# Fitting a minibinder to a halobacterial MaoC domain

The surface covered here lies near the start of the target's chain, where a short acidic helix leads into a β-strand rich in charged and aromatic side chains. A helix from further along the sequence completes the patch. The target is a MaoC family dehydratase N-terminal domain-containing protein from Halobacteria, and the binder is a 93-residue miniprotein.

Target sequence: MSDLYYEDFAVGERHEFDGVRLGKEEIVEFGERYDPLPFHTEDEAAAETPFDGIIASGLQTFVMSQQQVVDNLYGNARILGSVGFDEVLFPNPVRPGDTLSTSLEVLEKRPSESDPSRGLVTLERTVVDQHDAVVLKAVNNVLFERRPEE

Starting binder: DLRAAAERLLAAFADALDNDADDARVTLEGYAKFGPRRRRRLVRFDARYTRDADGRIEFALKLTADDDDGPRSRTVRFDELDGFARFLLRLID

Predicted structure:
Amino acid sequence: MSDLYYEDFAVGERHEFDGVRLGKEEIVEFGERYDPLPFHTEDEAAAETPFDGIIASGLQTFVMSQQQVVDNLYGNARILGSVGFDEVLFPNPVRPGDTLSTSLEVLEKRPSESDPSRGLVTLERTVVDQHDAVVLKAVNNVLFERRPEE
Amino acid sequence: DLRAAAERLLAAFADALDNDADDARVTLEGYAKFGPRRRRRLVRFDARYTRDADGRIEFALKLTADDDDGPRSRTVRFDELDGFARFLLRLID
Repeated sequence: MSDLYYEDFAVGERHEFDGVRLGKEEIVEFGERYDPLPFHTEDEAAAETPFDGIIASGLQTFVMSQQQVVDNLYGNARILGSVGFDEVLFPNPVRPGDTLSTSLEVLEKRPSESDPSRGLVTLERTVVDQHDAVVLKAVNNVLFERRPEE
Repeated sequence: DLRAAAERLLAAFADALDNDADDARVTLEGYAKFGPRRRRRLVRFDARYTRDADGRIEFALKLTADDDDGPRSRTVRFDELDGFARFLLRLID
């Protein structure tokens, strides 16, 4: 089975991946390591916020979604890397026990003007919980190899 | 083999499209790279063509494989047969 190149992506193509459950222990561990705000790590502090309990860091949601995308798509593609995200939004909180489902849509694609061996694909990433509430929305600009000429 | 089955699938969907069918389904199985670390495993490919009441056409491919952490799946959707065919043939190539 051959890897996917820039040419193998189609505008309007949509990918949906299986949901992943996010438990309290891993929410607290991520918070303590990477985002040590009290409402990610401490029950009493979190209860005093408008969230009324521990919520996951938005960065954790982003990292988890990246793993799903790599495991199910990028790992089978000639990816060169992201040149950046146009936006990253966290519209709704993620709570212990939520199941998060990642999806992608190819919004546009164009060859690289500076390097004709490469192409840029713009991908909208959406993560929803088990109630279809959006917990992450992001637009990523990703470089892929183009197929070599003969 | 899997390539020949995929070509028959694409012919069936082309025929369904040409005859304005509302629904068509084909299932394939084969060894393919899927999931983390791109390990080869037995993958089930469930393909579906639909035409809804508004005439909107969709080609969907659901891939399913067993993993050490349980079954794993993903779905990809296309609005046109050409994109679907290109993706499918590359995935199994």

All structures and outcomes below are model predictions, and experiments might show something different. Every substitution is made in the binder, and each variant is compared with the parent sequence, meaning the best design up to that point. At the outset, the model cannot place the binder on the target with confidence.

## The binder's C-terminal helix, fourth strand and loops

Leu91Asp, in the binder's second helix, is predicted to bind worse than the starting sequence. Neither version has a dependable docked position, so no particular contact explains the result. In general, replacing leucine with aspartate removes hydrophobic surface and makes a helix less stable, and either effect could matter here.

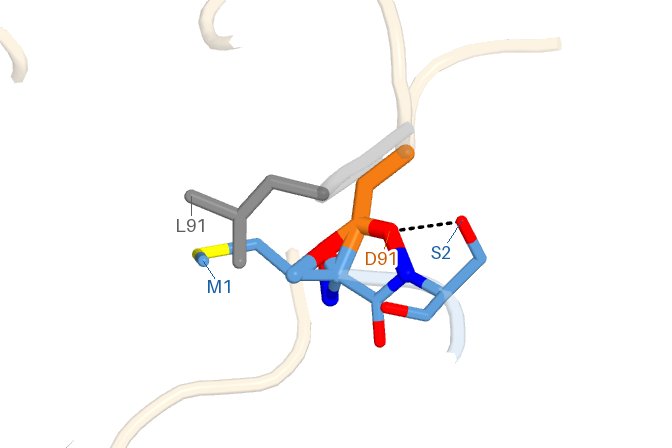
Leu91Asp with target Met1 and Ser2, using the close-up colors of gray for the old side chain, orange for the new one and blue for target residues. The close-ups each come from a single predicted structure, whose polar contacts are dashed; the text goes by what most predictions agree on, which may be fewer bonds.

The calculation disfavors Arg72Glu/Arg90Glu/Asp93Tyr. This variant reverses a charge in the fourth strand and another in the second helix, and puts an aromatic ring at the C-terminus. Extra negative charge may be unwelcome on an acidic target, but the binder's placement remains too uncertain to confirm that.

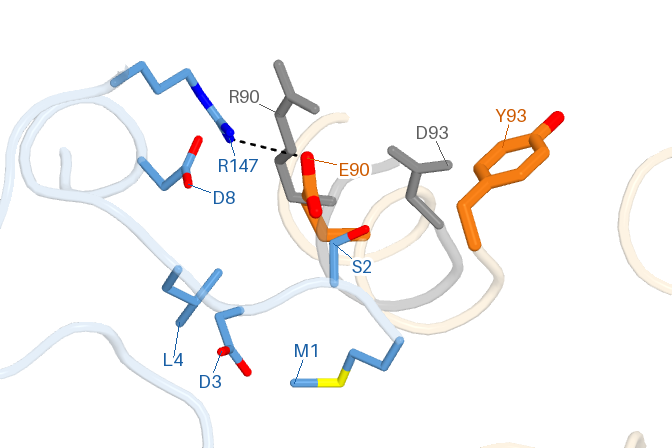
Arg90Glu and Asp93Tyr with target Met1, Ser2, Asp3, Leu4, Asp8 and Arg147.

Pro36Glu/Glu58Leu is also predicted to bind worse. A rigid loop proline becomes flexible and charged, while an acid in the third strand becomes hydrophobic. With no reliable complex before or after, the two effects cannot be traced to the interface.

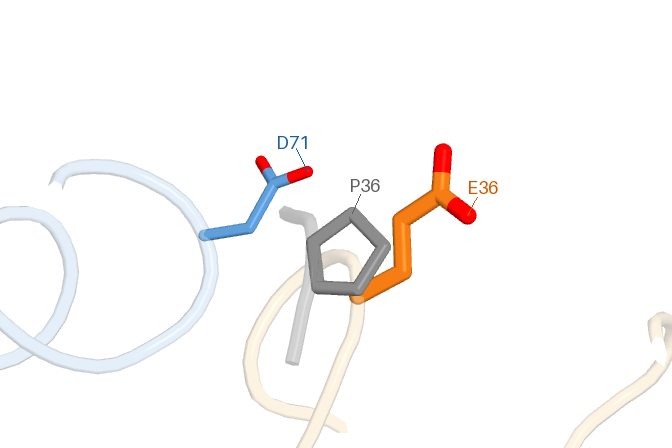
Pro36Glu with target Asp71.

Pro36Tyr/Arg77Tyr is disfavored by the calculation as well. Tyrosines offer broad surfaces for packing, but adding them to this loop and the fourth strand does not settle the binder onto a site.

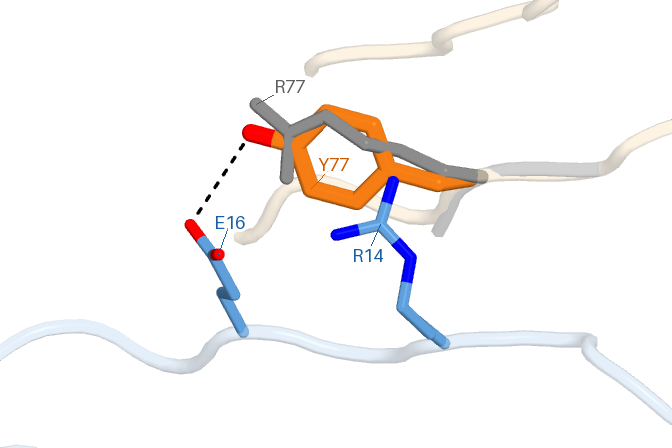
Arg77Tyr with target Arg14 and Glu16.

Asp93Asn is predicted to bind about as well as the parent sequence, and it is not kept. It removes the charge from the C-terminal side chain while preserving its shape. The docking is still uncertain, so this says little about what the position needs at an interface.

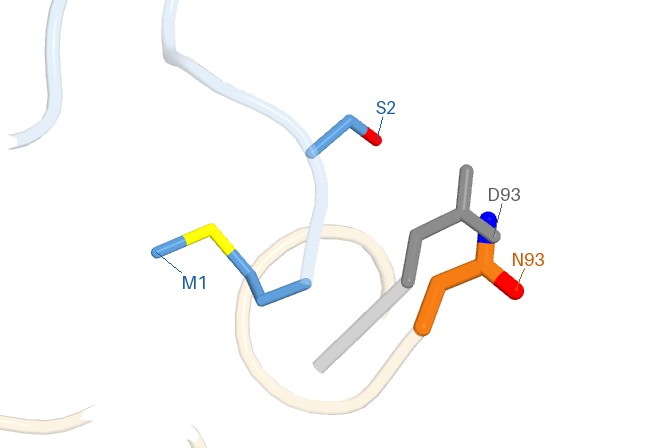
Asp93Asn with target Met1 and Ser2.

Ser73Gly/Arg77Pro/Phe78Asp is predicted to bind worse, leaving the starting sequence as the parent. All three positions lie in the fourth strand, and again there are no trustworthy contacts to compare. Glycine, proline and aspartate are all poor strand formers, and proline lacks a backbone NH for hydrogen bonding, so a weakened strand is a plausible cause.

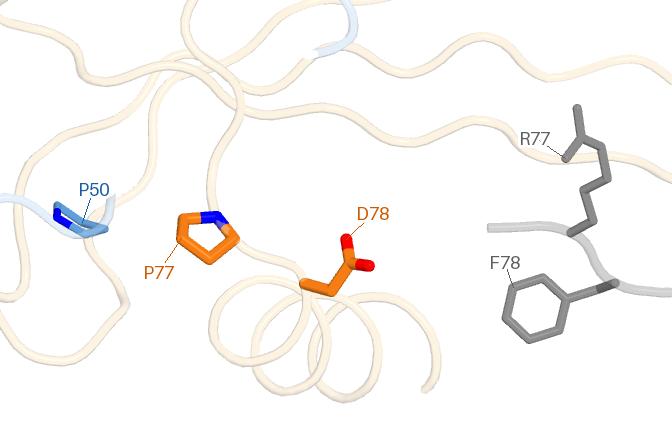
Arg77Pro and Phe78Asp with target Pro50, the old binder being laid onto the new pose.

## Along the target's strand

Lys33Arg/Arg74His is predicted to bind far better and becomes the parent sequence. The model now places the binder with confidence. Arg33, in the binder's first strand, rests against target Met1 and forms a salt bridge with target Asp3. His74, in the fourth strand, hydrogen bonds to target His15 and nestles against that residue, Phe17 and Asn72.

A compact, largely neutral ring may suit this partly aromatic spot better than a long, charged arginine, although the two substitutions arrive together and neither can claim the gain alone. In this arrangement the binder's fourth strand runs beside the target's strand, with a backbone hydrogen bond joining binder Thr75 to target Glu16.

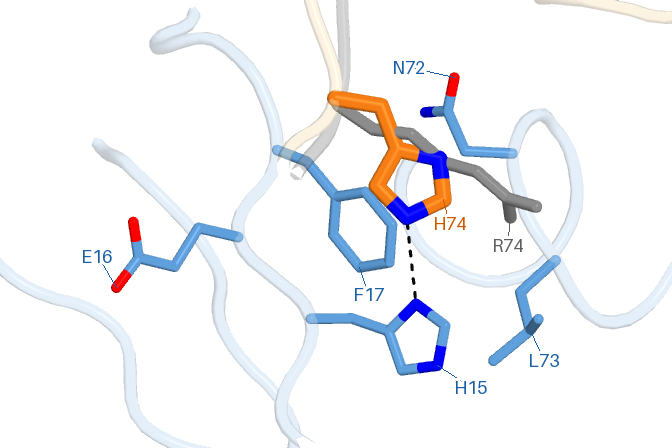
Arg74His with target His15, Glu16, Phe17, Asn72 and Leu73.

The calculation strongly disfavors Thr75Tyr/Asp79Glu. Tyr75 retains the backbone bond to target Glu16 and adds some packing against it. In the loop just past the strand, however, Asp79 had a salt bridge with target Arg14, whereas the longer Glu79 only grazes target Gly12. Binder Glu58 loses its own salt bridge to Arg14, and binder Arg77 ends up near that like charge.

The likely cost is that the target's arginine loses its acidic partners, though either substitution could be responsible. Keeping a charge is no guarantee of keeping a salt bridge, since the side chain must also sit in the right place.

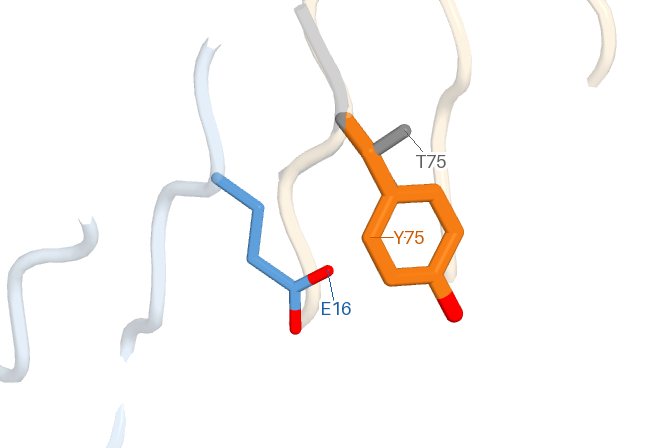
Thr75Tyr with target Glu16.

Arg33Asp/Phe78Ser is predicted to bind worse. Asp33 still touches target Met1 and hydrogen bonds to its backbone, but an acid cannot reproduce the arginine's salt bridge with target Asp3. Phe78 lay against target Glu13, and the small serine makes no lasting contact with the target. Binder Arg77 gains packing on target Glu16 but again sits near target Arg14, which loses its bridge to binder Asp79. Losses at either substituted site could contribute.

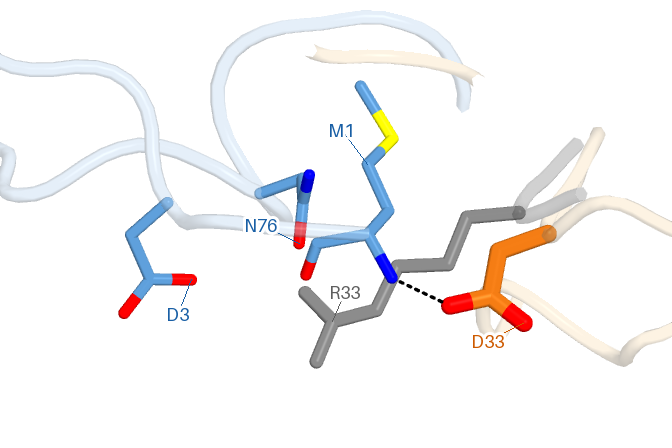
Arg33Asp with target Met1, Asp3 and Asn76.

Phe78Asp alone is predicted to bind far worse. Where the ring packed against target Glu13, there is now one negative charge beside another. The salt bridge from binder Asp79 to target Arg14 disappears, as does a hydrogen bond from binder Asp93 to target Ser2. New contacts from binder His74 to the backbone of target Asn72, and from binder Arg77 to target Glu16, do not compensate.

Both serine and aspartate at position 78 give up the packing and coincide with loss of the neighboring salt bridge. This suggests that phenylalanine helps seat the end of the strand, with repulsion probably adding to the cost of aspartate.

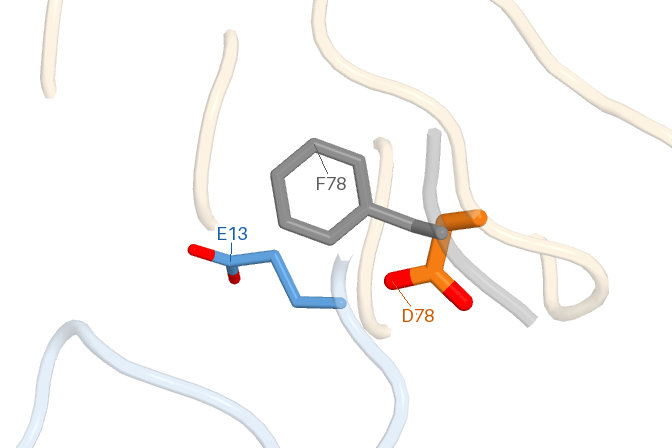
Phe78Asp with target Glu13.

## Around the target's N-terminus and neighboring helix

Arg90Ile is favored by the calculation and is carried forward. Arg90, in the binder's second helix, looked well connected: it hydrogen bonded to target Ser2, packed against Ser2 and Leu4, and formed a salt bridge with Asp8. It also lay close to the positive charge of target Arg147.

Isoleucine gives up the hydrogen bond and salt bridge and simply fits against target Ser2, Leu4 and Asp8. Around it, binder Arg86 now packs against target Asp8, binder Phe87 meets target Leu4, and binder Arg38 hydrogen bonds to target Asn76. Closer packing and relief from a like charge appear to be worth more here than the lost polar bonds.

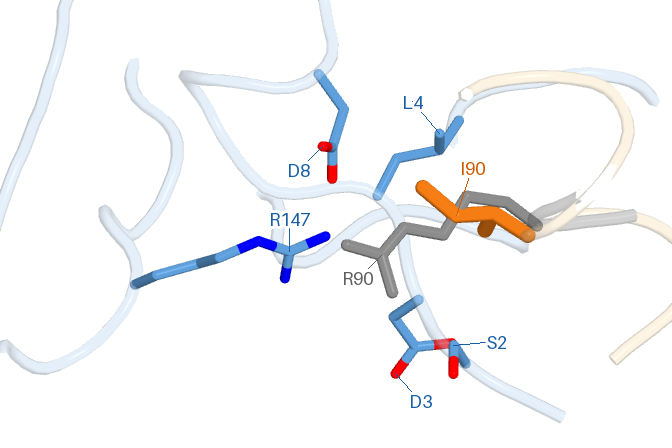
Arg90Ile with target Ser2, Asp3, Leu4, Asp8 and Arg147.

Phe34Trp/Phe87His/Leu91Phe is predicted to bind worse. Phe34, in the first strand, only brushed target Asn72, while tryptophan packs against it and bonds to its backbone. In the helix, His87 keeps the contact with target Leu4 and adds a hydrogen bond to Glu13, but loses phenylalanine's packing against His15. Position 91 moves from a glancing touch on target Met1 to packing against Asn76.

Binder Arg72 and His74 also gain bonds to target Asn72, and binder Arg33 takes over from Arg38 in bonding to target Asn76. These gains do not explain the outcome. The larger rings may crowd the interface, or position 87 may miss its hydrophobic ring, but this variant cannot separate those possibilities.

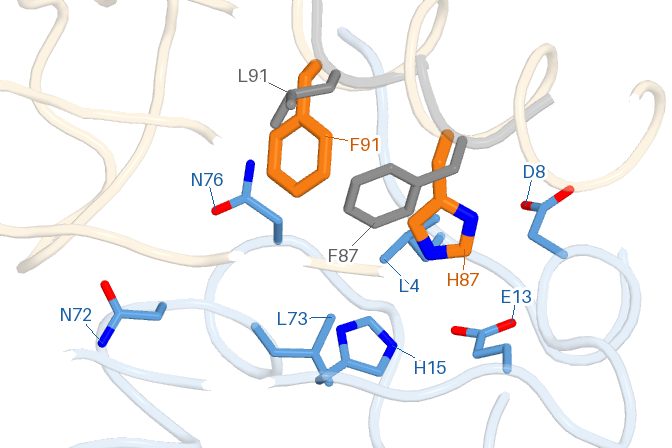
Phe87His and Leu91Phe with target Leu4, Asp8, Glu13, His15, Asn72, Leu73 and Asn76.

Arg37His/Asp93Glu leaves predicted binding essentially unchanged, so the parent sequence stays. Neither arginine nor histidine at loop position 37 engages the target consistently. Asp93 packed against target Ser2 and hydrogen bonded to it, while Glu93 keeps the negative charge but makes only a faint contact. That hydrogen bond seems dispensable in this setting.

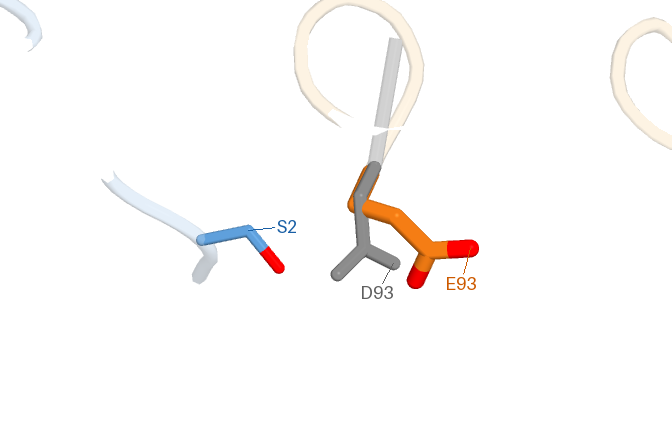
Arg37His/Asp93Glu seen at the Asp93Glu site, with target Ser2.

Phe34Leu/His74Gln/Leu91Val is predicted to bind better and becomes the parent sequence. Leu34 and Val91 both settle against target Met1, where their larger predecessors made only marginal contact with the target. Gln74 gives up histidine's contacts with target His15, but stays against Phe17 and Asn72 and hydrogen bonds to the Asn72 backbone.

Nearby, the backbone of binder Gly35 bonds to target Asn76, binder Pro36 packs against target Gly75, and binder Val76 reaches target Glu13. Binder Arg33 and Arg38 lose their packing on target Met1 and Gly75, respectively. Smaller hydrophobic side chains may make room for the flexible methionine, an idea consistent with the poorer showing of the variant carrying Trp34 and Phe91. The gain still belongs to all three substitutions together.

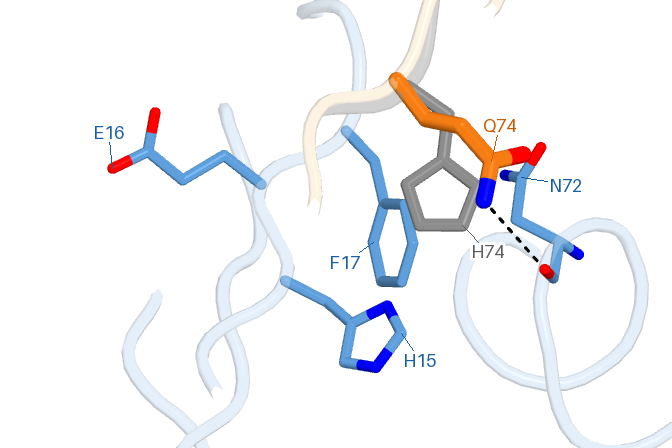
His74Gln with target His15, Glu16, Phe17 and Asn72.

Asp93Asn, made in this parent sequence, is disfavored by the calculation and is dropped. Asparagine retains the hydrogen bond to target Ser2, but loses the packing against it and the backbone bond to target Met1. Binder Leu34 also slips off Met1, and binder Arg38 no longer packs against target Asn76.

Since the variant with glutamate here was tolerated, negative charge may matter more than the Ser2 bond, perhaps by attracting the target's N-terminal amino group. The same Asp93Asn substitution made no clear difference in the starting binder, which had no well-defined interface to disturb.

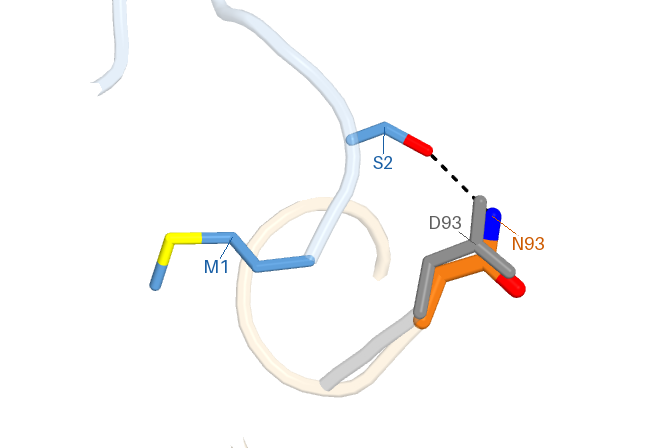
Asp93Asn with target Met1 and Ser2.

## The whole interface

The best design carries Lys33Arg/Phe34Leu/Arg74Gln/Arg90Ile/Leu91Val. It has a confidently modelled interface and is predicted to bind far better than the starting sequence.

Final binder: DLRAAAERLLAAFADALDNDADDARVTLEGYARLGPRRRRRLVRFDARYTRDADGRIEFALKLTADDDDGPRSQTVRFDELDGFARFLLIVID

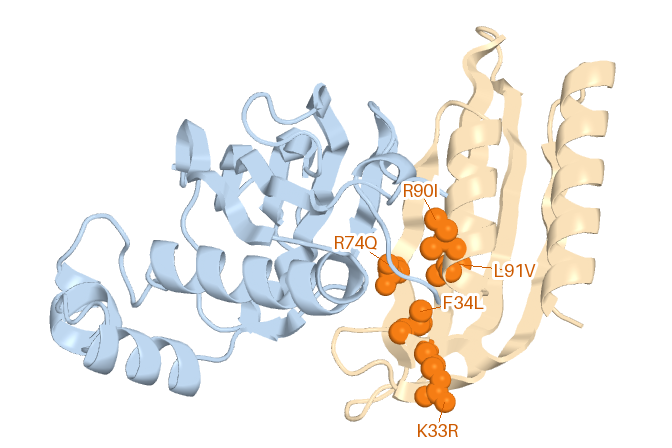
The final complex, with the target in pale blue, the binder in pale orange and side chains that differ from the start as orange spheres.

The predictions favor a binder that pairs a strand with the target's strand. Binder Ser73, Thr75 and Arg77 make backbone hydrogen bonds with target Asp18, Glu16 and Arg14, respectively, so this stretch calls for residues that are comfortable in a strand. Charges complement that pairing: binder Glu58 and Asp79 meet target Arg14, and binder Arg77 meets target Glu16. A neutral polar side chain suits position 74, against target Phe17 and Asn72, and a large hydrophobic ring suits position 78, against target Glu13.

At the target's N-terminus, the calculation favors designs with modest aliphatic side chains at binder positions 34, 90 and 91, gathered around target Met1, with Ile90 and Phe87 covering target Leu4. It also prefers an acid at position 93. Binder Arg38 and Arg86 supply positive partners for target Asp3 and Asp8, while Arg33 makes no steady contact in the final model.

The clearest things to avoid, by these predictions, are an acid at position 78, changes that strip target Arg14 of its salt bridges, and an arginine at position 90 near target Arg147. Bulky rings at positions 34 and 91 also look unpromising, though that evidence comes only from combined substitutions.